The site on this Fe2OG dioxygenase domain-containing protein from Cytophagales poses a mixed chemical problem. Its loops interleave greasy side chains with charged ones, so a binder has to cover hydrophobic surface without stranding charges or backbone groups that would otherwise bond to water. All structures and binding effects described here are computed, not measured.

Target: MPRLFPYMHVENFLDEDLSQQLLAYAVNNKDIYTHSLVGKENKINEKVRISHVSRELGPWEKVIQEKVEAFYPQIRQGLGMADFNKRKNFEIELAAHGDGAFFKPHIDMRLGETGDRVISAVYYLHGTPKNFAGGGLKIYPMEIFPGDDQPVVLEPTHNSLAVFQSYVHHEVLPVSCPSGEFQDYRFAINCWIHKA

Starting nanobody: QVKLEESGGGLVQAGGSLRLSCAASGSTSFIPAMGWFRQAPGKEREFVADITWRFGDTYYADSVKGRFTIYRDNYKNTVYLQMNSLKPEDTAVYYCNAMIGLGVQDYWGQGTQVTVSS

Computed backbone of the complex, before any changes:
């Protein structure tokens, strides 16, 4: 039977050389990040989300889009989705989550401005060894039937891809990074596939 | 098939209040969010407010913040829009909108007219 709330968690999504180049970019470009914004007000709200983000992926934006686009047929199959007309360009964002970072339960597709997001894909990066704890992706069932569902927590393992429908409730559980060193942070590349 | 049925529109004096309702029926197992848009004559349809199903998080357009309140009945697939301190510029057709299921389709109601006289 198909799952009632489909998601995917793909290990070793990219080859190792590429994953290390992306990690190096994320770690070595601290100055491109700014405080994350939430809601249509585009404001920092640390009661809802604490993270740093960047849309400046340099050469890696095209690379990530091509890899995710090539994987789209498997995403559709894994999520049980019908095909749809995708927007040509994917929305891509680099995120860094240090000590105390989190994101309260939310959906990526709200009515209004973000209403075109259909698929959310999150690609994880971290150094070796992993020097943070927590930061799991908690995904909530879409079903509202009493007693039938439990959320799942996906670990943000290096070179893994989490994929879900953009209107699935999810959160980033709090990160503990005792060193406070940027290279020890939990990094992610968010990728949203939009409808045309 | 999903149907969205709006009610509660009408004519009201400036400063008055109205409550809109939108009930979803049909194949509604998955309703991540519901909300309201409005369209005034000669203008593009604009976002008013939405609410998420599981956690009840709300969001409002700046033009209505503090005056309008969106809420859900936890036991029904129904969303309400309480509109207080109405102004003539709130005059519009108000449309219920819902995200439903795994799909890429939005569902829209037929609209309900709200007219605010000065």
């Amino acid at each position: 039977m198909p799952r009632l709330f489909p998601y995917m968690h793909v290990e070793n999504f990219l080859d190792e050389d590429l994953s290390q180049q992306l990690l190096a970019y994320a770690v070595n470009n601290k100055d491109i990040y700014t405080h994350s914004l939430v809601g249509k007000e585009n404001k920092i709200n640390e009661k809802v989300r604490i993270s740093h983000v960047s849309r400046e992926l340099g050469p890696w934006e095209k690379v990530i889009q091509e890899k995710v686009e090539a994987f789209y047929p498997q995403i559709r199959q894994g999520l049980g989705m019908a095909d749809f007309n995708k927007r040509k360009n994917f929305e891509i964002e680099l995120a860094a989550h240090g000590d105390g970072a989190f994101f309260k339960p939310h959906i990526d597709m709200r009515l209004g401005e973000t209403g075109d997001r259909v698929i959310s894909a999150v690609y994880y990066l971290h150094g070796t060894p992993k020097n943070f704890a927590g930061g799991g992706l908690k995904i909530y069932p879409m079903e509202i039937f009493p007693g039938d569902d439990q959320p799942v927590v996906l670990e943000p393992t290096h070179n893994s891809l989490a994929v879900f429908q953009s209107y699935v409730h999810h959160e980033v559980l709090p990160v503990s990074c005792p060193s406070g060193e940027f290279q020890d942070y939990r990094f992610a590349i968010n990728c949203w596939i939009h409808k045309a | 098939q999903v149907k969205l049925e709006e009610s509660g529109g009408g004519l009201v004096q400036a400063g008055g209040s109205l409550r809109l309702s939108c009930a979803a029926s049909g194949s509604t197992s998955f309703i991540p969010a519901m909300g309201w848009f409005r369209q005034a004559p000669g203008k593009e349809r604009e976002f008013v407010a939405d609410i998420t199903w599981r956690f009840g998080d709300t969001y409002y357009a700046d033009s209505v913040k503090g005056r309008f309140t969106i809420y859900r009945d936890n036991y029904k697939n129904t969303v309400y829009l309480q509109m207080n301190s109405l102004k003539p510029e709130d005059t519009a057709v108000y449309y219920c909108n819902a995200m439903i299921g795994l799909g890429v389709q939005d569902y829209w109601g037929q609209g309900t007219q709200v007219t605010v006289s000065s």

Numbering runs sequentially along each chain rather than following an antibody scheme. Substitutions are always in the nanobody, and each design is built on and compared with the running best, initially the starting sequence.

## Design 1: CDR1, CDR2 and CDR3

This design combines S29K, W53I and G101M. W53 rests on target I144, while S29 grazes target M142 and I144, and G101 grazes target Y167.

Predicted affinity is essentially unchanged. K29 lies against target I144 and F145 and M101 against Y167, but I53 has no steady partner. Gains and losses may cancel, and nothing is kept.

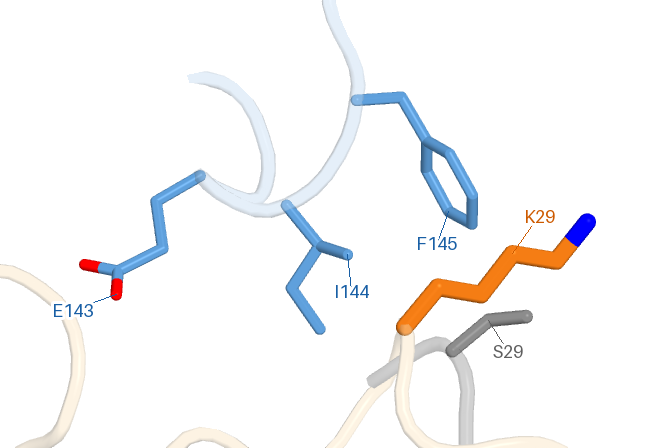
S29K beside target E143, I144 and F145, with the old side chain gray, the new one orange and target residues blue. Throughout, dashed lines are the polar contacts of just the one model drawn; the discussion ignores those that don't recur across predictions.

## Design 2: Positions 30, 57, 59 and 101

The substitutions are F30I, D57Y, Y59H and G101T. F30 covers target M142 and Y59 meets target G39 and K40. D57 brushes target P105 and R110, and G101 brushes Y167.

The design underperforms in silico and is dropped. No reliable binding pose emerges, so contacts cannot explain the loss.

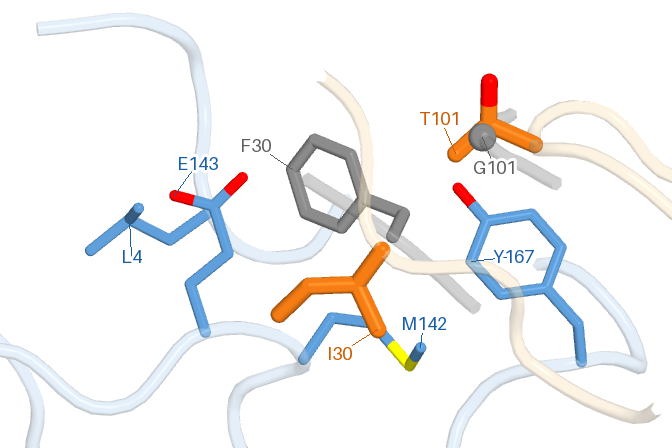
F30I and G101T with target L4, M142, E143 and Y167.

## Design 3: Positions 29, 32, 53 and 106

Next come S29D, P32V, W53I and D106E. P32 sits on target Y167 and W53 on I144; S29 and D106 make only glancing contact, the latter with target K195.

The modelled interface holds level, and the starting sequence stays. V32 adds target I107 and E106 hydrogen-bonds to the backbone of target G112. However, I53 again loses its contact and binder T52 leaves target R110, possibly offsetting those additions.

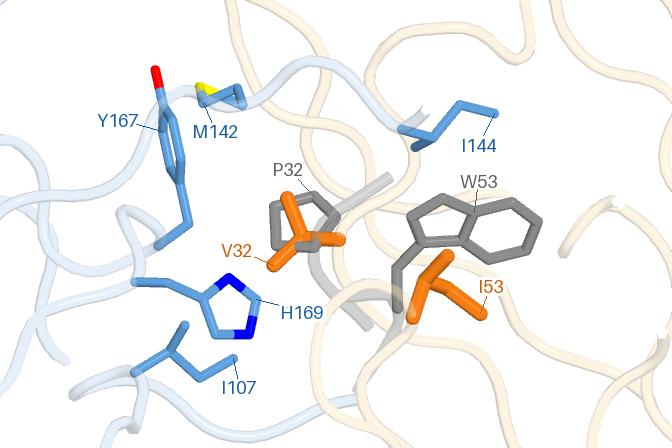
P32V and W53I with target I107, I144 and Y167.

## Design 4: Positions 29, 53, 99 and 101

Here S29G and W53F, both near target I144, join M99F and G101R. M99 lies across target M109 and L111, and G101 skims Y167.

Computed binding is about the same, so none is adopted. F53 retains target I144, F99 trades L111 for Y167, and R101 reaches M142 and Y167, with a backbone hydrogen bond to the latter. Added contacts evidently need not bring a net gain.

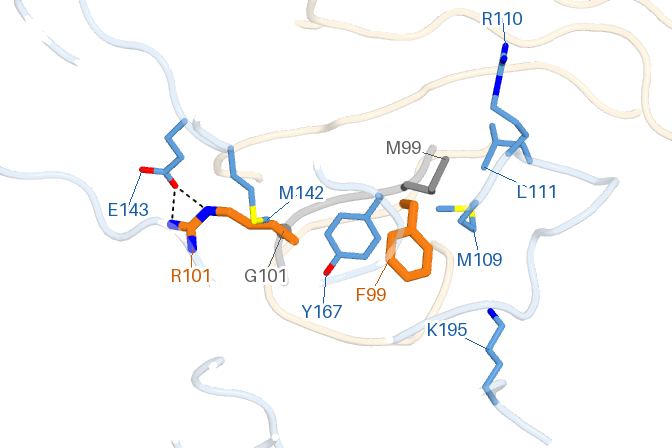
M99F and G101R with target M109, L111, M142 and Y167.

## Design 5: Positions 33, 99 and 101

A33V accompanies M99F and G101A. A33 has no steady partner, M99 touches target M109 and L111, and G101 is just within reach of Y167.

The modelled interface improves greatly, making this the running best. V33 settles on target M109 and L111, F99 spans M109 and Y167, and A101 meets Y167. Valine plausibly covers the leucine that F99 vacates, something design 4 lacks, though no substitution is tested alone.

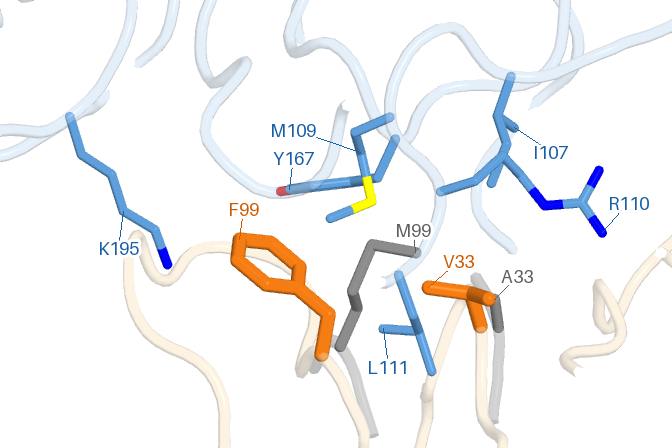
M99F and A33V with target M109, L111 and Y167.

## Design 6: Positions 29, 30 and 100

This round tries S29R, F30S and I100V. S29 grazes target I144, F30 rests on M142, and I100 has no stable target contact.

Predicted affinity scarcely moves, and design 5 stays. Neither R29 nor V100 finds a partner, and S30 only brushes target E143. The aromatic ring at 30 appears dispensable.

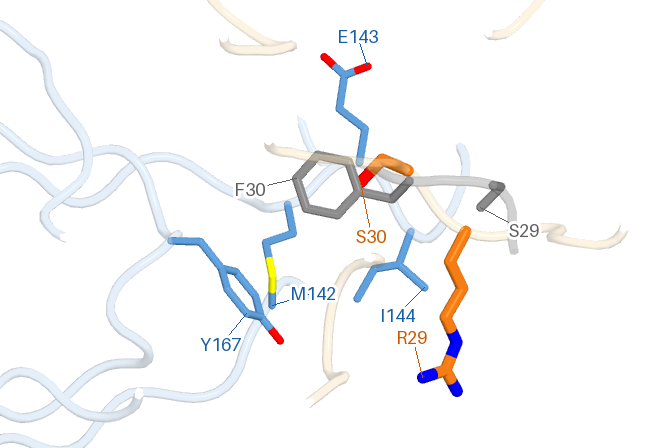
F30S and S29R with target M142, E143 and I144.

## Design 7: Positions 52, 103 and 104

The set is T52I, G103K and V104I. T52 contacts target I107 and R110, G103 skims Q165, and V104 touches F84 while forming a backbone hydrogen bond with K195.

These changes are expected to reduce affinity and are discarded. Both isoleucines keep their packing, I104 adds target V118, and K103 finds no partner. Binder D57 and L102 lose backbone hydrogen bonds to target R110 and Y167, suggesting that the extra bulk disturbs nearby loops.

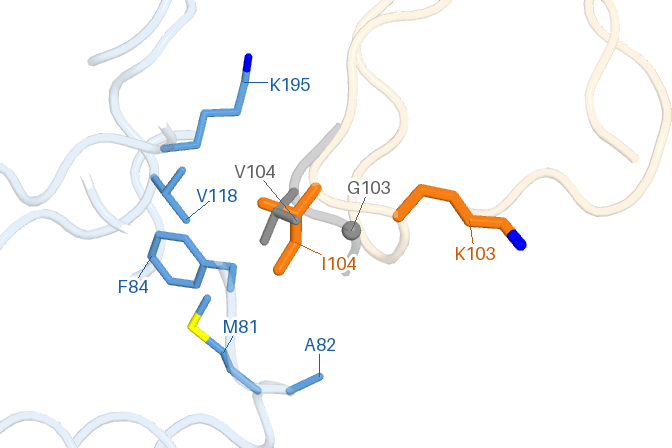
V104I and G103K with target F84, V118 and K195.

## Design 8: Positions 35, 52, 55 and 58

G35K, T52V, F55Y and T58Y enter together. G35 and T58 graze target L111 and R110 respectively, T52 meets I107 and R110, and F55 nestles among P105, Y140 and H169.

The nanobody is predicted to bind far more weakly, so design 5 remains. K35 forms a salt bridge with target D116, but the pose shifts and Y55 retains only H169. Binder V33, F37 and F47 all lose target L111. A long, charged side chain at 35 may crowd that hydrophobic cluster.

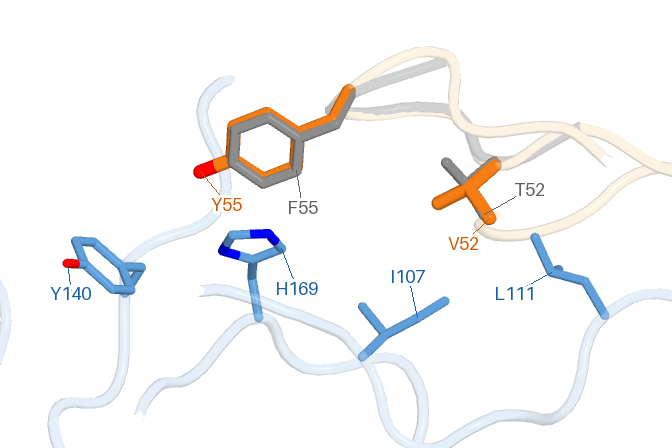
F55Y and T52V with target I107, L111, Y140 and H169, the old binder overlaid on the new pose.

## Design 9: Positions 54, 99 and 102

Now come R54E, F99I and L102F. R54 lies along target Y140, P141 and H169, hydrogen-bonding to the P141 backbone. F99 spans target M109 and Y167, and L102 has a backbone hydrogen bond with Y167.

The design performs comparably in silico and is not kept. E54 finds target M142 and the E143 backbone, I99 covers M109, L111 and G115, and F102 barely reaches Y167. Replacement contacts may explain why even a charge reversal is tolerated.

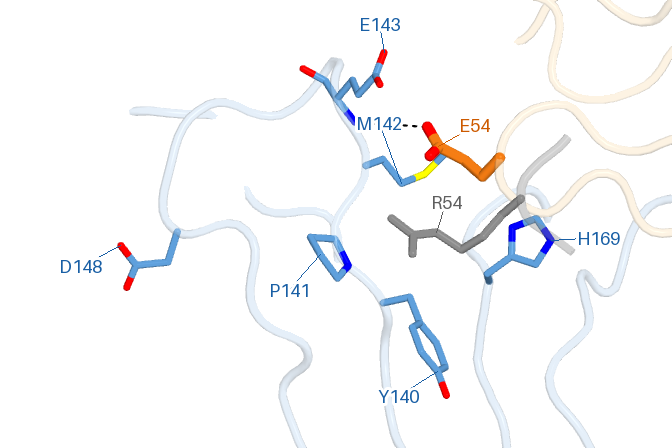
R54E with target Y140, P141, M142, E143 and H169.

## Design 10: Positions 30, 32, 100 and 106

This design pairs F30S and P32V with I100V and D106H. F30 touches target M142, P32 touches Y167, I100 has no partner, and D106 skims K195.

It outperforms design 5 in silico and becomes the running best. V32 bridges target I107 and Y167, binder V33 also gains I107, and H106 grazes L111; S30 and V100 make no steady contact. Fuller coverage of I107 may help, but P32V brings no net gain in design 3, so context probably matters.

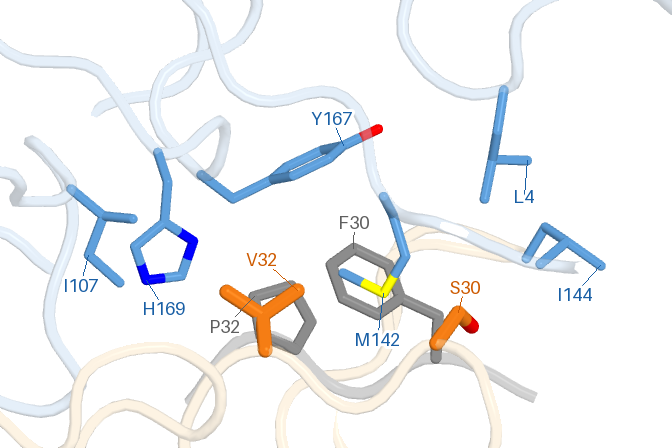
P32V and F30S with target I107, M142 and Y167.

## Design 11: Positions 32 and 101

V32A and A101G each trim a side chain lying on target Y167; V32 also touches I107.

The modelled interface deteriorates, and both are rejected. A32 loses target I107, and G101 merely brushes Q165 and Y167. Thinner packing around the tyrosine is a likely cause, with glycine perhaps also loosening the loop.

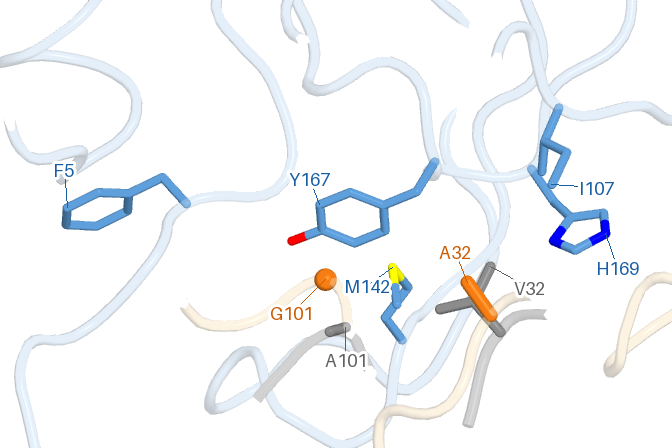
V32A and A101G with target I107, M142 and Y167.

## Design 12: Positions 29 and 57

The substitutions are S29A and D57G. S29 grazes target I144, and D57 has a backbone hydrogen bond with target R110.

Computed affinity is much the same, leaving design 10 in place. A29 stays peripheral and G57 preserves the hydrogen bond, suggesting that the aspartate side chain contributes little.

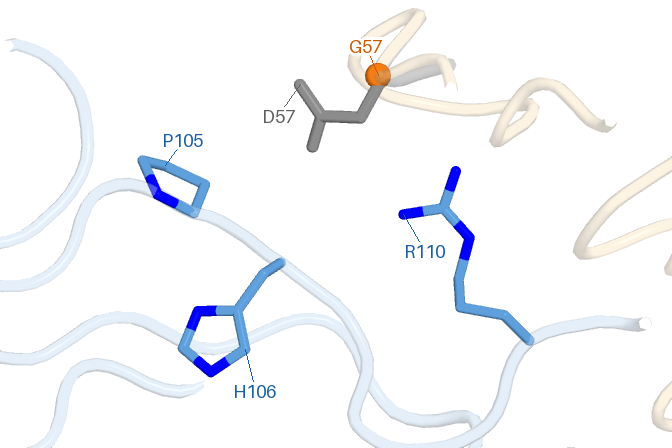
D57G with target P105, H106 and R110.

## Design 13: Positions 29 and 104

S29R is combined with V104A. The outgoing residues only skim the target, S29 at I144 and V104 at Q165.

The pair is expected to enhance affinity and is carried forward as the running best. R29 lies along target I144 and hydrogen-bonds to its backbone, while A104 grazes Y167. Binder V32 gains target M142, and binder R54 forms a salt bridge with E143. Since R29 finds no partner in design 6, any benefit from it probably depends on the surrounding substitutions.

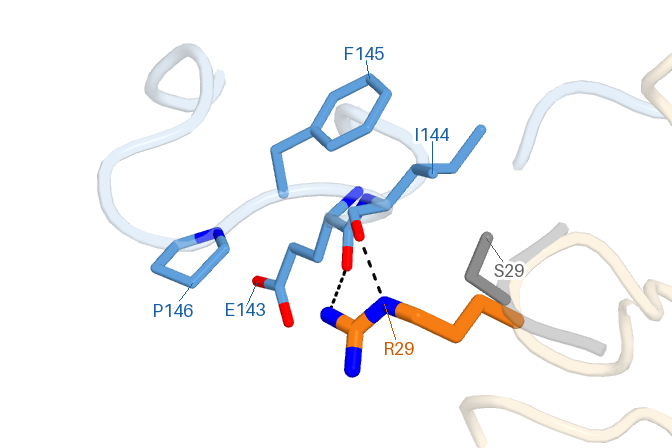
S29R with target E143, I144, F145 and P146.

## Design 14: Positions 30, 33, 50 and 102

This round introduces S30D, V33I, D50E and L102G. S30 now touches target I144, V33 touches L111, and L102 covers L4, F5 and I144. D50 forms a salt bridge with target R110 and a hydrogen bond to the L111 backbone.

Predicted binding is much weaker, and design 13 stays. E50 keeps both polar links and I33 adds target I107, but D30 and G102 lose their partners. Binder T52 and D57 release target R110, and binder N97 releases L111. Deleting the leucine side chain and crowding the core may both contribute.

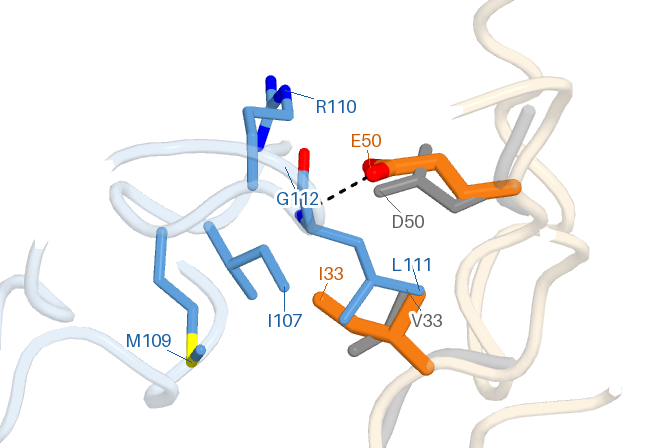
D50E and V33I with target I107, R110 and L111.

## Design 15: Positions 32, 35, 54 and 99

Here the changes are V32Y, G35S, R54N and F99L. V32 contacts target M142 and Y167, G35 grazes L111, and F99 spans M109 and Y167. R54 engages target Y140, P141 and E143.

The design underperforms badly in silico and is dropped. L99 keeps its partners, N54 loses the salt bridge, and Y32 reaches target F5 and H169. The pose shifts, pulling binder V33 and F47 off target L111. Tyrosine may be too large here, although, as in design 8, G35 is also replaced.

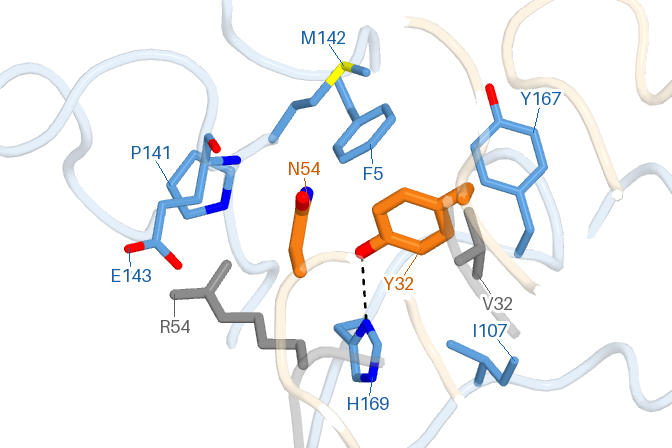
R54N and V32Y with target F5, E143, Y167 and H169.

## What the target wants

Design 13 is the overall best, with a confidently modelled interface, and is predicted to bind far more tightly than the start. It carries S29R, F30S, P32V, A33V, M99F, I100V, G101A, V104A and D106H.

Final nanobody: QVKLEESGGGLVQAGGSLRLSCAASGSTRSIVVMGWFRQAPGKEREFVADITWRFGDTYYADSVKGRFTIYRDNYKNTVYLQMNSLKPEDTAVYYCNAFVALGAQHYWGQGTQVTVSS

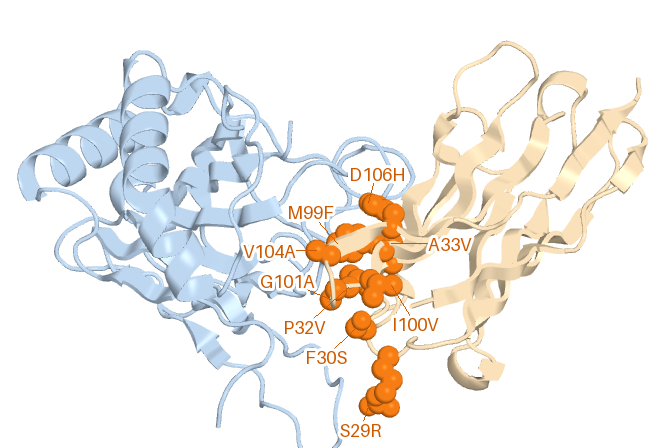
The final complex, with the target pale blue, the binder pale orange and side chains that differ from the start as orange spheres.

The predictions favor hydrophobic cover for two patches. Binder V33, F37 and F47 surround target L111, with D50 pairing with neighboring R110. Binder V32, F99 and A101 gather around target Y167, suggesting a compact branched residue at 32, a larger hydrophobe at 99 and a methyl at 101.

Further out, the favored design keeps binder F55 against target P105, Y140 and H169, and L102 against L4, F5 and I144. Arginines at 29 and 54 reach the target's E143 and I144, though both positions tolerate alternatives.

The predictions discourage combinations that replace G35, put a bulky ring at 32, make T52 hydrophobic, or strip side chains from 101 and 102. None of these is tested alone, but both designs that shift the pose and break up the packing around target L111 fare far worse in silico, despite forming new polar contacts.